# Tuning a nanobody against a DUF4160 protein

The starting design is a 121-residue nanobody resting against a helical face and neighboring loops of a DUF4160 domain-containing protein from Castellaniella.

Target sequence: MATILRFEGWRVVIYPNDHRPPHVHVIGHDAEAVFWLNCPHGPPEPARIAGLAHHTLSRIRKRLEAHAHLLCLHWSMTHDDL

Starting nanobody: QVQLQESGGGVVGPGGSLRLACAFSGRVGSGTILAWFRQTPGEERDFVAAIPWATDSPSYGDFVEGRFTITRDNAKNTVNLQMNFLKPEDTADYYCAAVSWGRNGSSRLYWGQGTQVTVSS

Predicted starting complex, target first:
């Protein structure tokens, strides 16, 4: 498990045992979301967002978009670095 | 297959500048992202900067704070990192990387051998 970003109580994580397509888990105190990365260029899009307020989802999406290339690089480093 | 070779590392005083270059060979498609990472002994590689080969859309690690600039030169098959206002904490091995993305979200990751940057008085 690699924590790639932290912001506002959220962690953005890539699990080594997860399957394609490239995606990240966004983990908070009592909530978790999953976003498809749409590598190489994004934009990241929600795959699973149960229990998140619209304002919170918007902030998460903006932060992920700002780091889309970094997140795609980390997916590759975790799953495709042979 | 992509091969990467870094150059331009060296020793410089605090506040100084260095320009790193990464020469690559092989075919680079529109889904390729080029990047710089850095590493100190015993630590994981830390993200410095990335630029897509197809577009001029650079991105930077938070610690860069406007001091570094990544550029690409399509004619010379290079990607460069201009580093200004260097600090002792910038001391590290700097690695060029390339990721080529294919269908179905698969990718190939290539690393250079690294070039050492040392910032000391």

Numbering is sequential along each chain, not by an antibody scheme. The nanobody's Ile33, Ala35, Phe37 and Phe47 cover target His69, Leu70, Leu73 and Met77, while CDR3 stretches from target Pro22 to Asp81. All structures and outcomes here come from computation, not experiment.

Substitutions are always in the nanobody, and the partners they touch belong to the target. Each candidate is built on, and compared with, the baseline: the best design so far.

## Candidate 1

What follows from Gly31 to Lys, Ala35 to Gly, Ser57 to Leu and Gly105 to Pro? Ala35 rests on target Leu73; the others graze Pro40, His69 and the Arg20 region, respectively.

Predicted affinity decreases. Lys31 meets target Pro40 and the Pro105 backbone hydrogen-bonds to Arg20, but Gly35 leaves Leu73 and the nanobody's Pro52 leaves His41. The lost packing may outweigh the gains.

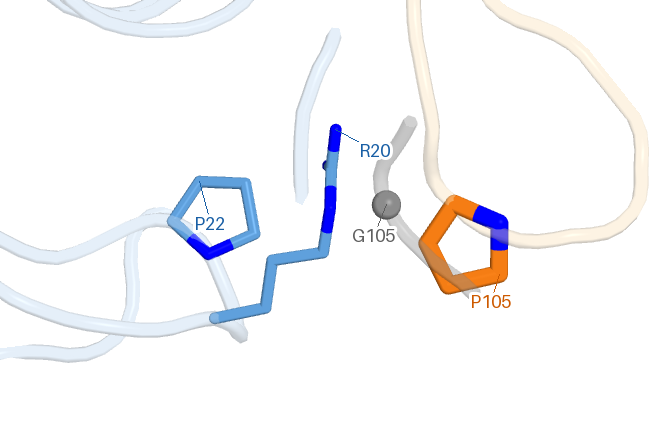
Gly105 to Pro near target Arg20 and Pro22, with the old side chain gray, the new orange and target residues blue. These views use one predicted model apiece and draw its polar contacts as dashes; some don't hold up in repeat predictions, and the text doesn't count them.

## Candidate 2

How do Gly31 to Ser, Ala50 to Leu and Ser100 to Leu fare? Gly31 skims target Pro40, Ala50 scarcely reaches Leu73, and Ser100 has no stable partner.

The candidate ranks higher and becomes the baseline. Leu50 spans target His69, Leu70 and Leu73, although the nanobody's Ile33 and Ala35 release Leu73. Ser31 and Leu100 add little contact, so leucine filling this greasy patch is the likeliest explanation.

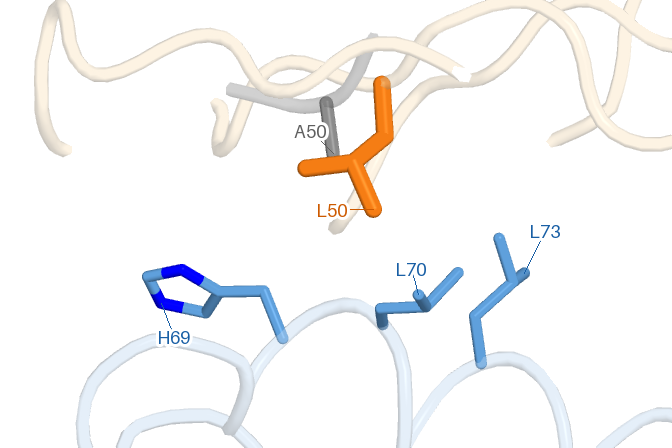
Ala50 to Leu beside target His69, Leu70 and Leu73.

## Candidate 3

What about Ile33 to Ala, Leu50 to Ala, Arg103 to Gln and Asn104 to Arg? Ile33 touches target Pro40 and His69, Leu50 covers the leucine patch, Arg103 is free, and Asn104 brushes Arg20.

Predicted affinity decreases sharply, and no reliable complex emerges. The starting design accommodates Ala50, so trimming both hydrophobic side chains together may be the problem.

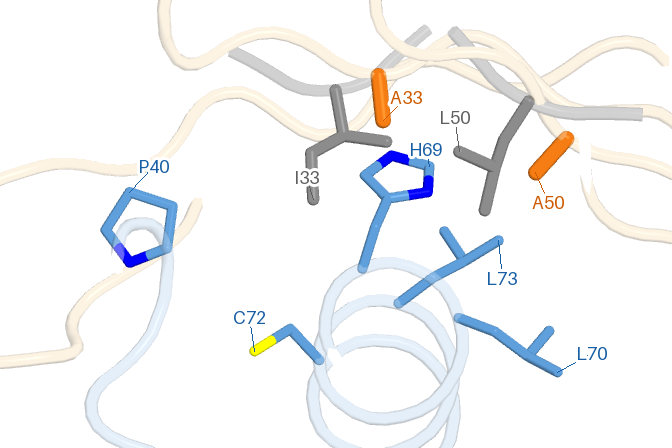
Leu50 to Ala and Ile33 to Ala near target Pro40, His69, Leu70 and Leu73.

## Candidate 4

Where do Val99 to Phe, Asn104 to Gly and Leu109 to Glu lead? Val99 contacts target Ser76, Asn104 brushes Arg20, and Leu109 lies on Met77 with a backbone hydrogen bond to Asp80.

The ranking is essentially unchanged, and the baseline stays. Phe99 reaches target Leu73, Ser76 and Met77. Glu109 hydrogen-bonds to Ser76 but sits near the like-charged Asp80, so gains and penalties may cancel.

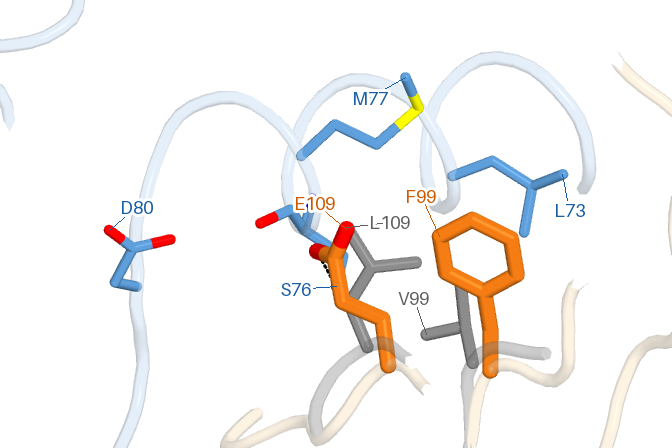
Leu109 to Glu and Val99 to Phe by target Leu73, Ser76, Met77 and Asp80.

## Candidate 5

What is the effect of Ser30 to Arg, Ile33 to Val and Ser107 to Lys? Ser30's backbone hydrogen-bonds to target His41, Ile33 meets Pro40 and His69, and Ser107 hydrogen-bonds to Ser76.

The predicted effect is strongly negative, leaving the binding position uncertain. Lysine may be too long for serine's place, but the three changes cannot be separated.

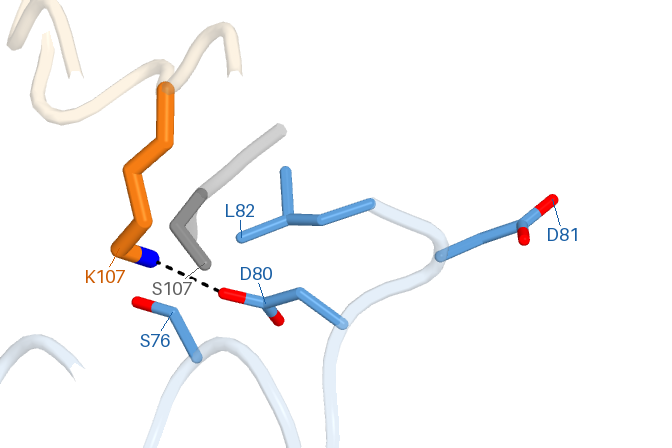
Ser107 to Lys near target Ser76, Asp80, Asp81 and Leu82.

## Candidate 6

How does Ile33 to Ser with Asn104 to Ile compare? Ile33 bridges target Pro40 and His69, while Asn104 grazes Arg20.

It is inferior by the score. Ser33 hardly reaches target His69, and the nanobody's Leu50 and Val99 lose Leu70 and Ser76. Ile104 still only grazes Arg20, suggesting that position 33 needs its hydrophobic bulk.

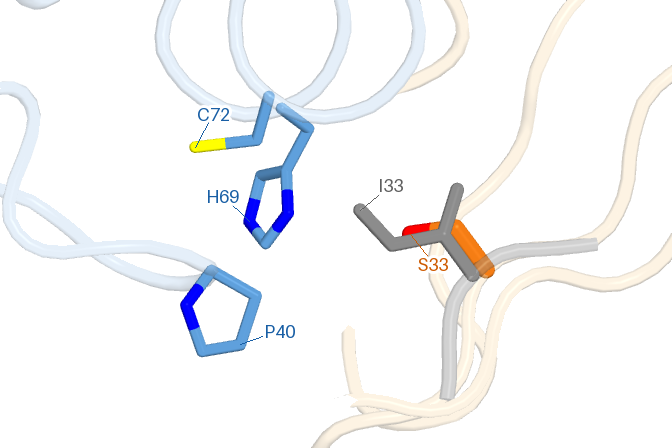
Ile33 to Ser beside target Pro40, His69 and Cys72.

## Candidate 7

What happens with Leu50 to Tyr and Val99 to Tyr? Leu50 sits on target His69, Leu70 and Leu73, and Val99 on Ser76.

The candidate ranks far lower, with no dependable docking. Position 99 accepted phenylalanine in candidate 4, so crowding at 50 or a buried hydroxyl is more plausible than ring size at 99.

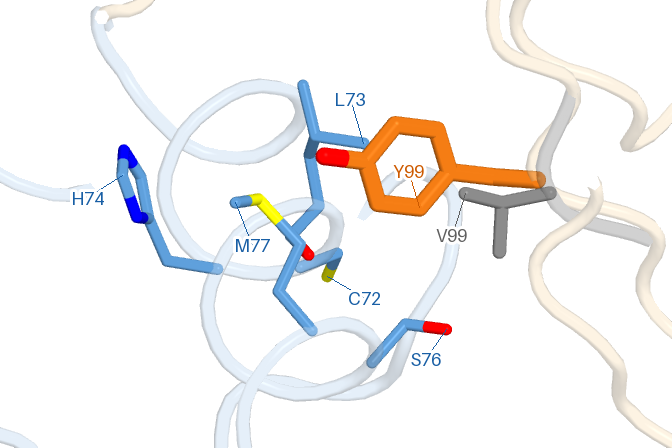
Val99 to Tyr, overlaid on the baseline's pose, near target Leu73, Ser76 and Met77.

## Candidate 8

What do Trp101 to Ile and Asn104 to Gln do? Trp101 contacts target Pro22, Cys39, Pro40, Cys72, Trp75 and Ser76; Asn104 skims Arg20.

The predicted effect is negative. Ile101 keeps only target Cys39 and Pro40, while Gln104 stays peripheral. A branched side chain probably fills this pocket less well than a flat ring.

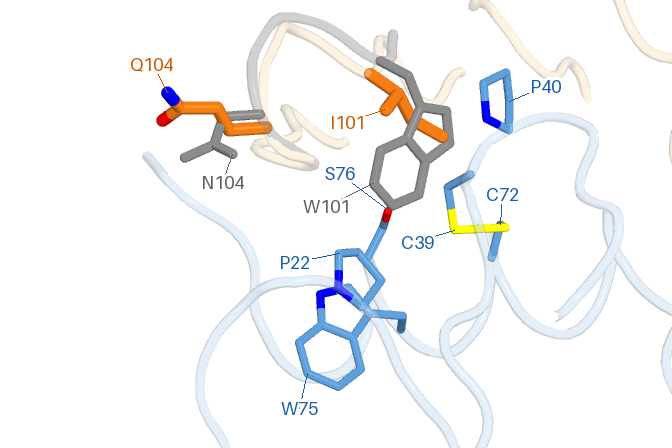
Trp101 to Ile and Asn104 to Gln with target Pro22, Cys39, Pro40, Cys72, Trp75 and Ser76.

## Candidate 9

How do Leu50 to Gln, Val99 to Arg and Ser107 to Asn turn out? Leu50 covers the target's leucine patch, while Val99 and Ser107 both meet Ser76.

Predicted affinity decreases steeply, and the complex cannot be placed with confidence. Burying polar or charged groups against the largely nonpolar helix is a likely cost.

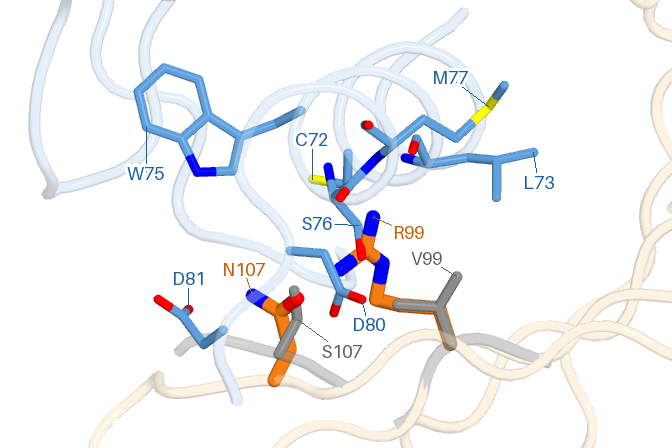
Val99 to Arg and Ser107 to Asn, overlaid on the baseline's pose, near target Leu73, Ser76 and Asp80.

## Candidate 10

What results from Val99 to Ile, Arg103 to Asn, Ser107 to Gly and Leu109 to Pro? Val99 and Ser107 engage target Ser76, Arg103 is free, and Leu109 holds Met77 and Asp80.

This is far inferior by the score. Ile99 shifts to target Leu73, and Gly107 bonds to Ser76 through its backbone. Pro109 touches Asp80 but loses both that hydrogen bond and Met77. Proline lacks a backbone NH and may distort the loop.

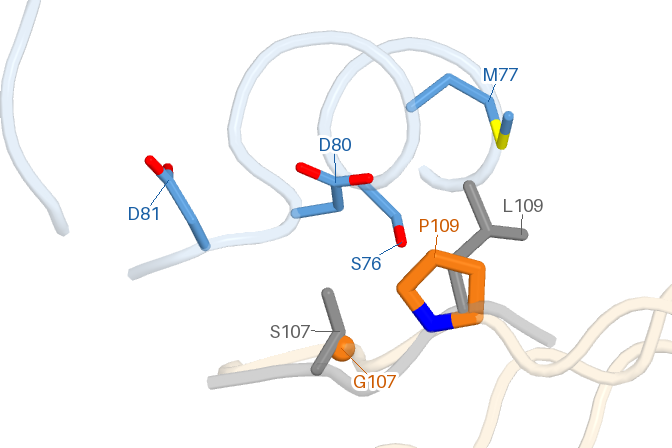
Leu109 to Pro and Ser107 to Gly by target Ser76, Met77, Asp80 and Asp81.

## Candidate 11

Where does Val99 to Ala with Trp101 to Phe rank? Val99 touches target Ser76, and Trp101 occupies the pocket around Cys39 and Cys72.

Predicted affinity increases, making this the baseline. Phe101 retains target Cys39, Pro40, Cys72 and Ser76, while Ala99 makes only faint contact. The nanobody's Ala35 regains Leu73, and Ser107 switches its hydrogen bond from Ser76 to the His79 backbone. The smaller pair may let the surfaces settle together.

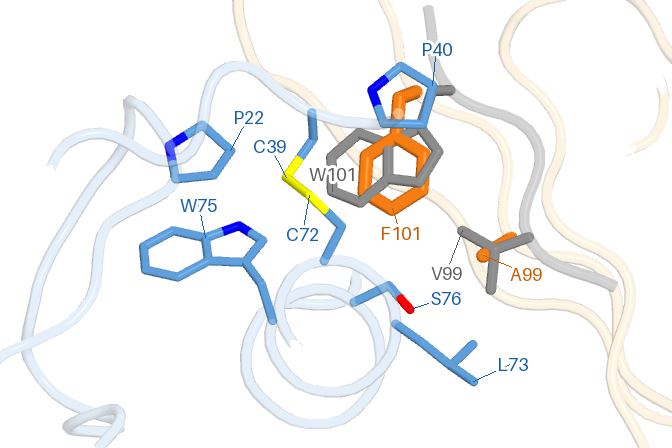
Trp101 to Phe and Val99 to Ala near target Cys39, Pro40, Cys72, Leu73 and Ser76.

## Candidate 12

What comes of Pro52 to Leu, Leu109 to Asn and Tyr110 to Arg? Pro52 touches target His69, Leu109 meets Ser76, Met77 and Asp80, and Tyr110 lies on Leu82.

Predicted affinity holds about level, so the baseline stands. Leu52 adds target Pro40 and Asn109 hydrogen-bonds to the Ser76 backbone, but Arg110 abandons Leu82, apparently an even trade.

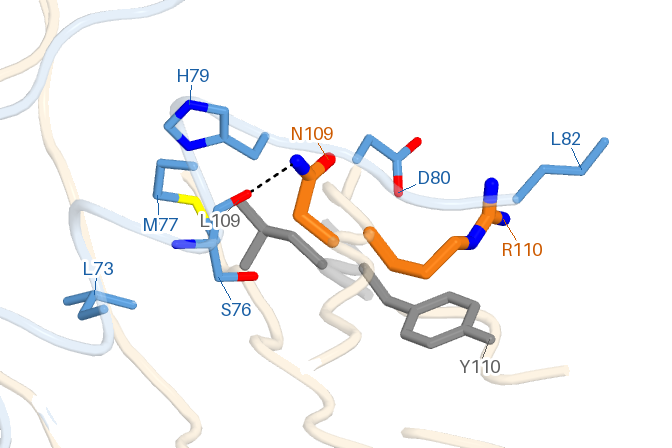
Leu109 to Asn and Tyr110 to Arg near target Ser76, Met77, Asp80 and Leu82.

## Candidate 13

How do Ser57 to Asp and Ser107 to Glu perform? Ser57 grazes target His69; Ser107 rests on Ser76 and hydrogen-bonds to His79 and Asp81.

The candidate ranks lower. Glu107 gains a salt bridge with target Arg20 and a hydrogen bond to Trp75, but gives up His79 and Asp81, and the nanobody's Ser106 and Tyr110 lose Asp81 and Leu82. Asp57 remains marginal. Holding the target's tail seems to matter more than the charge pair.

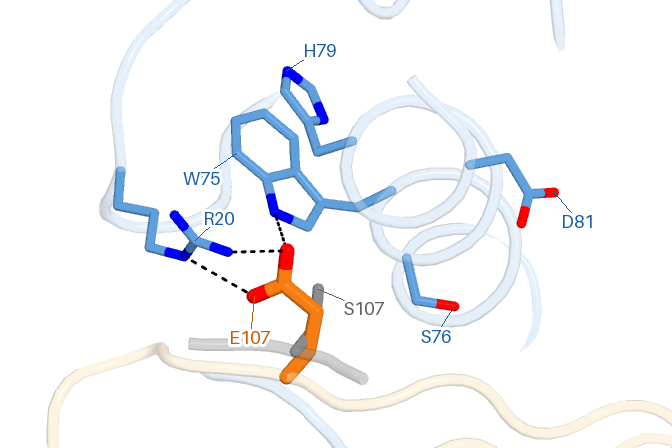
Ser107 to Glu among target Arg20, Trp75, Ser76, His79 and Asp81.

## Candidate 14

What about Ala99 to Pro, Phe101 to Trp, Asn104 to Pro and Ser106 to Asp? Ala99 skims the target helix, Phe101 fills the pocket, Asn104 brushes Arg20, and Ser106 contacts Arg20 and Asp81.

The predicted effect is heavily negative. Trp101 hydrogen-bonds to target Ser76 but misses Cys39, and Pro104 and Asp106 have no lasting partners. Tryptophan served in earlier baselines, so loop strain from the prolines or repulsion from target Asp81 seems likelier.

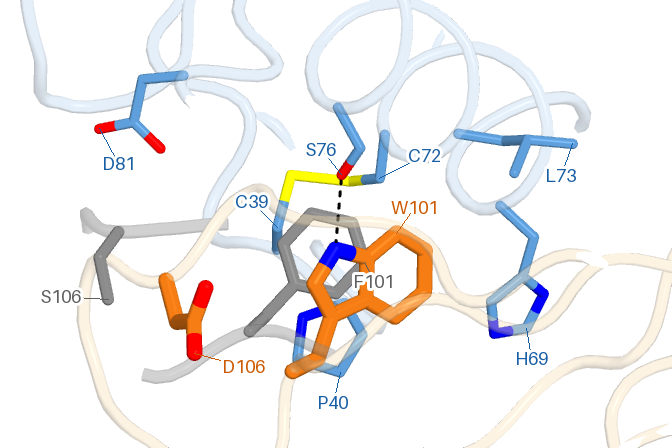
Phe101 to Trp and Ser106 to Asp near target Cys39, Pro40, Cys72, Ser76 and Asp81.

## Candidate 15

What follows from Gly29 to Pro, Thr55 to Arg, Arg103 to Lys and Leu109 to Thr? Only Leu109 has steady partners: target Ser76, Met77 and Asp80.

The result is superior by the score and becomes the baseline. Thr109 hydrogen-bonds to target Ser76 and the Met77 backbone while still packing against Met77. Arg55 reaches His41, and the nanobody's Leu100, Ser106 and Ser107 engage Leu82. Pro29 and Lys103 stay free. Threonine's hydroxyl and methyl plausibly suit the helix end, though its share is not isolated.

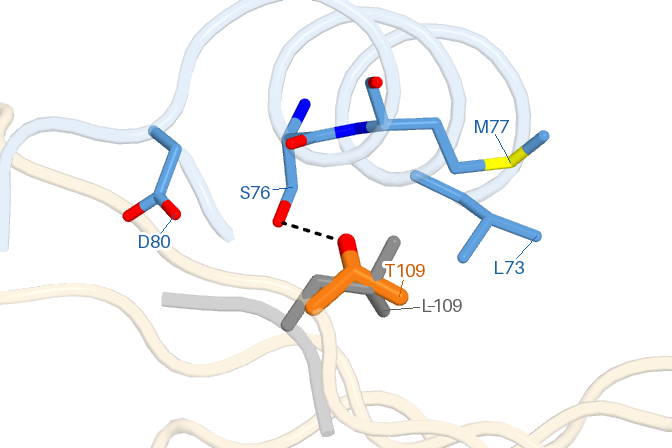
Leu109 to Thr beside target Leu73, Ser76, Met77 and Asp80.

## Candidate 16

How do Leu50 to Arg, Ser106 to Phe and Thr109 to Met compare? Leu50 covers target His69, Leu70 and Leu73, Ser106 touches Asp81 and Leu82, and Thr109 bonds to Ser76 and Met77.

Predicted affinity decreases greatly, and no trustworthy arrangement is found. A charge on the leucine patch and the loss of threonine's hydroxyl could both contribute.

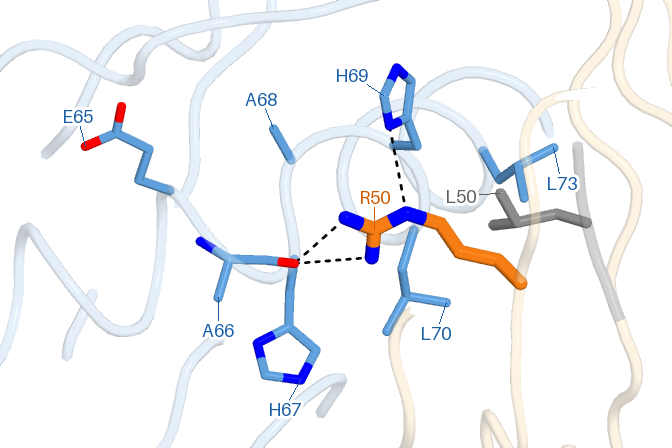
Leu50 to Arg near target His69, Leu70 and Leu73.

## The resulting design

Candidate 15 is the best overall, ranking far above the start with a confidently predicted interface. It carries Pro29, Ser31, Leu50, Arg55, Ala99, Leu100, Phe101, Lys103 and Thr109.

Final nanobody: QVQLQESGGGVVGPGGSLRLACAFSGRVPSSTILAWFRQTPGEERDFVALIPWARDSPSYGDFVEGRFTITRDNAKNTVNLQMNFLKPEDTADYYCAAALFGKNGSSRTYWGQGTQVTVSS

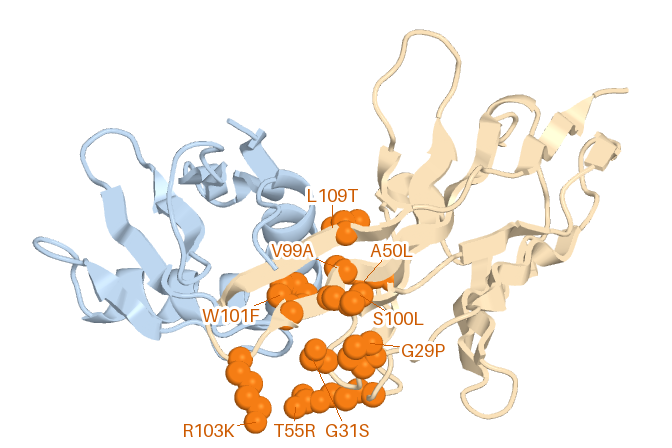
The final complex, with the target pale blue, the nanobody pale orange and side chains that differ from the start as orange spheres.

## What this target wants

The predictions favor hydrophobic cover for target Pro40, His69, Leu70, Leu73 and Met77, supplied by the nanobody's Ile33, Leu50, Phe37, Phe47 and Trp111. They favor an aromatic ring at 101 against target Cys39 and Cys72, best as phenylalanine paired with Ala99. Along target Ser76 to Leu82, they favor small hydrogen-bonding residues, Ser107 and Thr109, with Arg108 pairing with target Asp80.

Judging from combined substitutions, they disfavor shrinking Ile33, polar or charged residues at 50, larger side chains at 107, and proline at 99 or 109.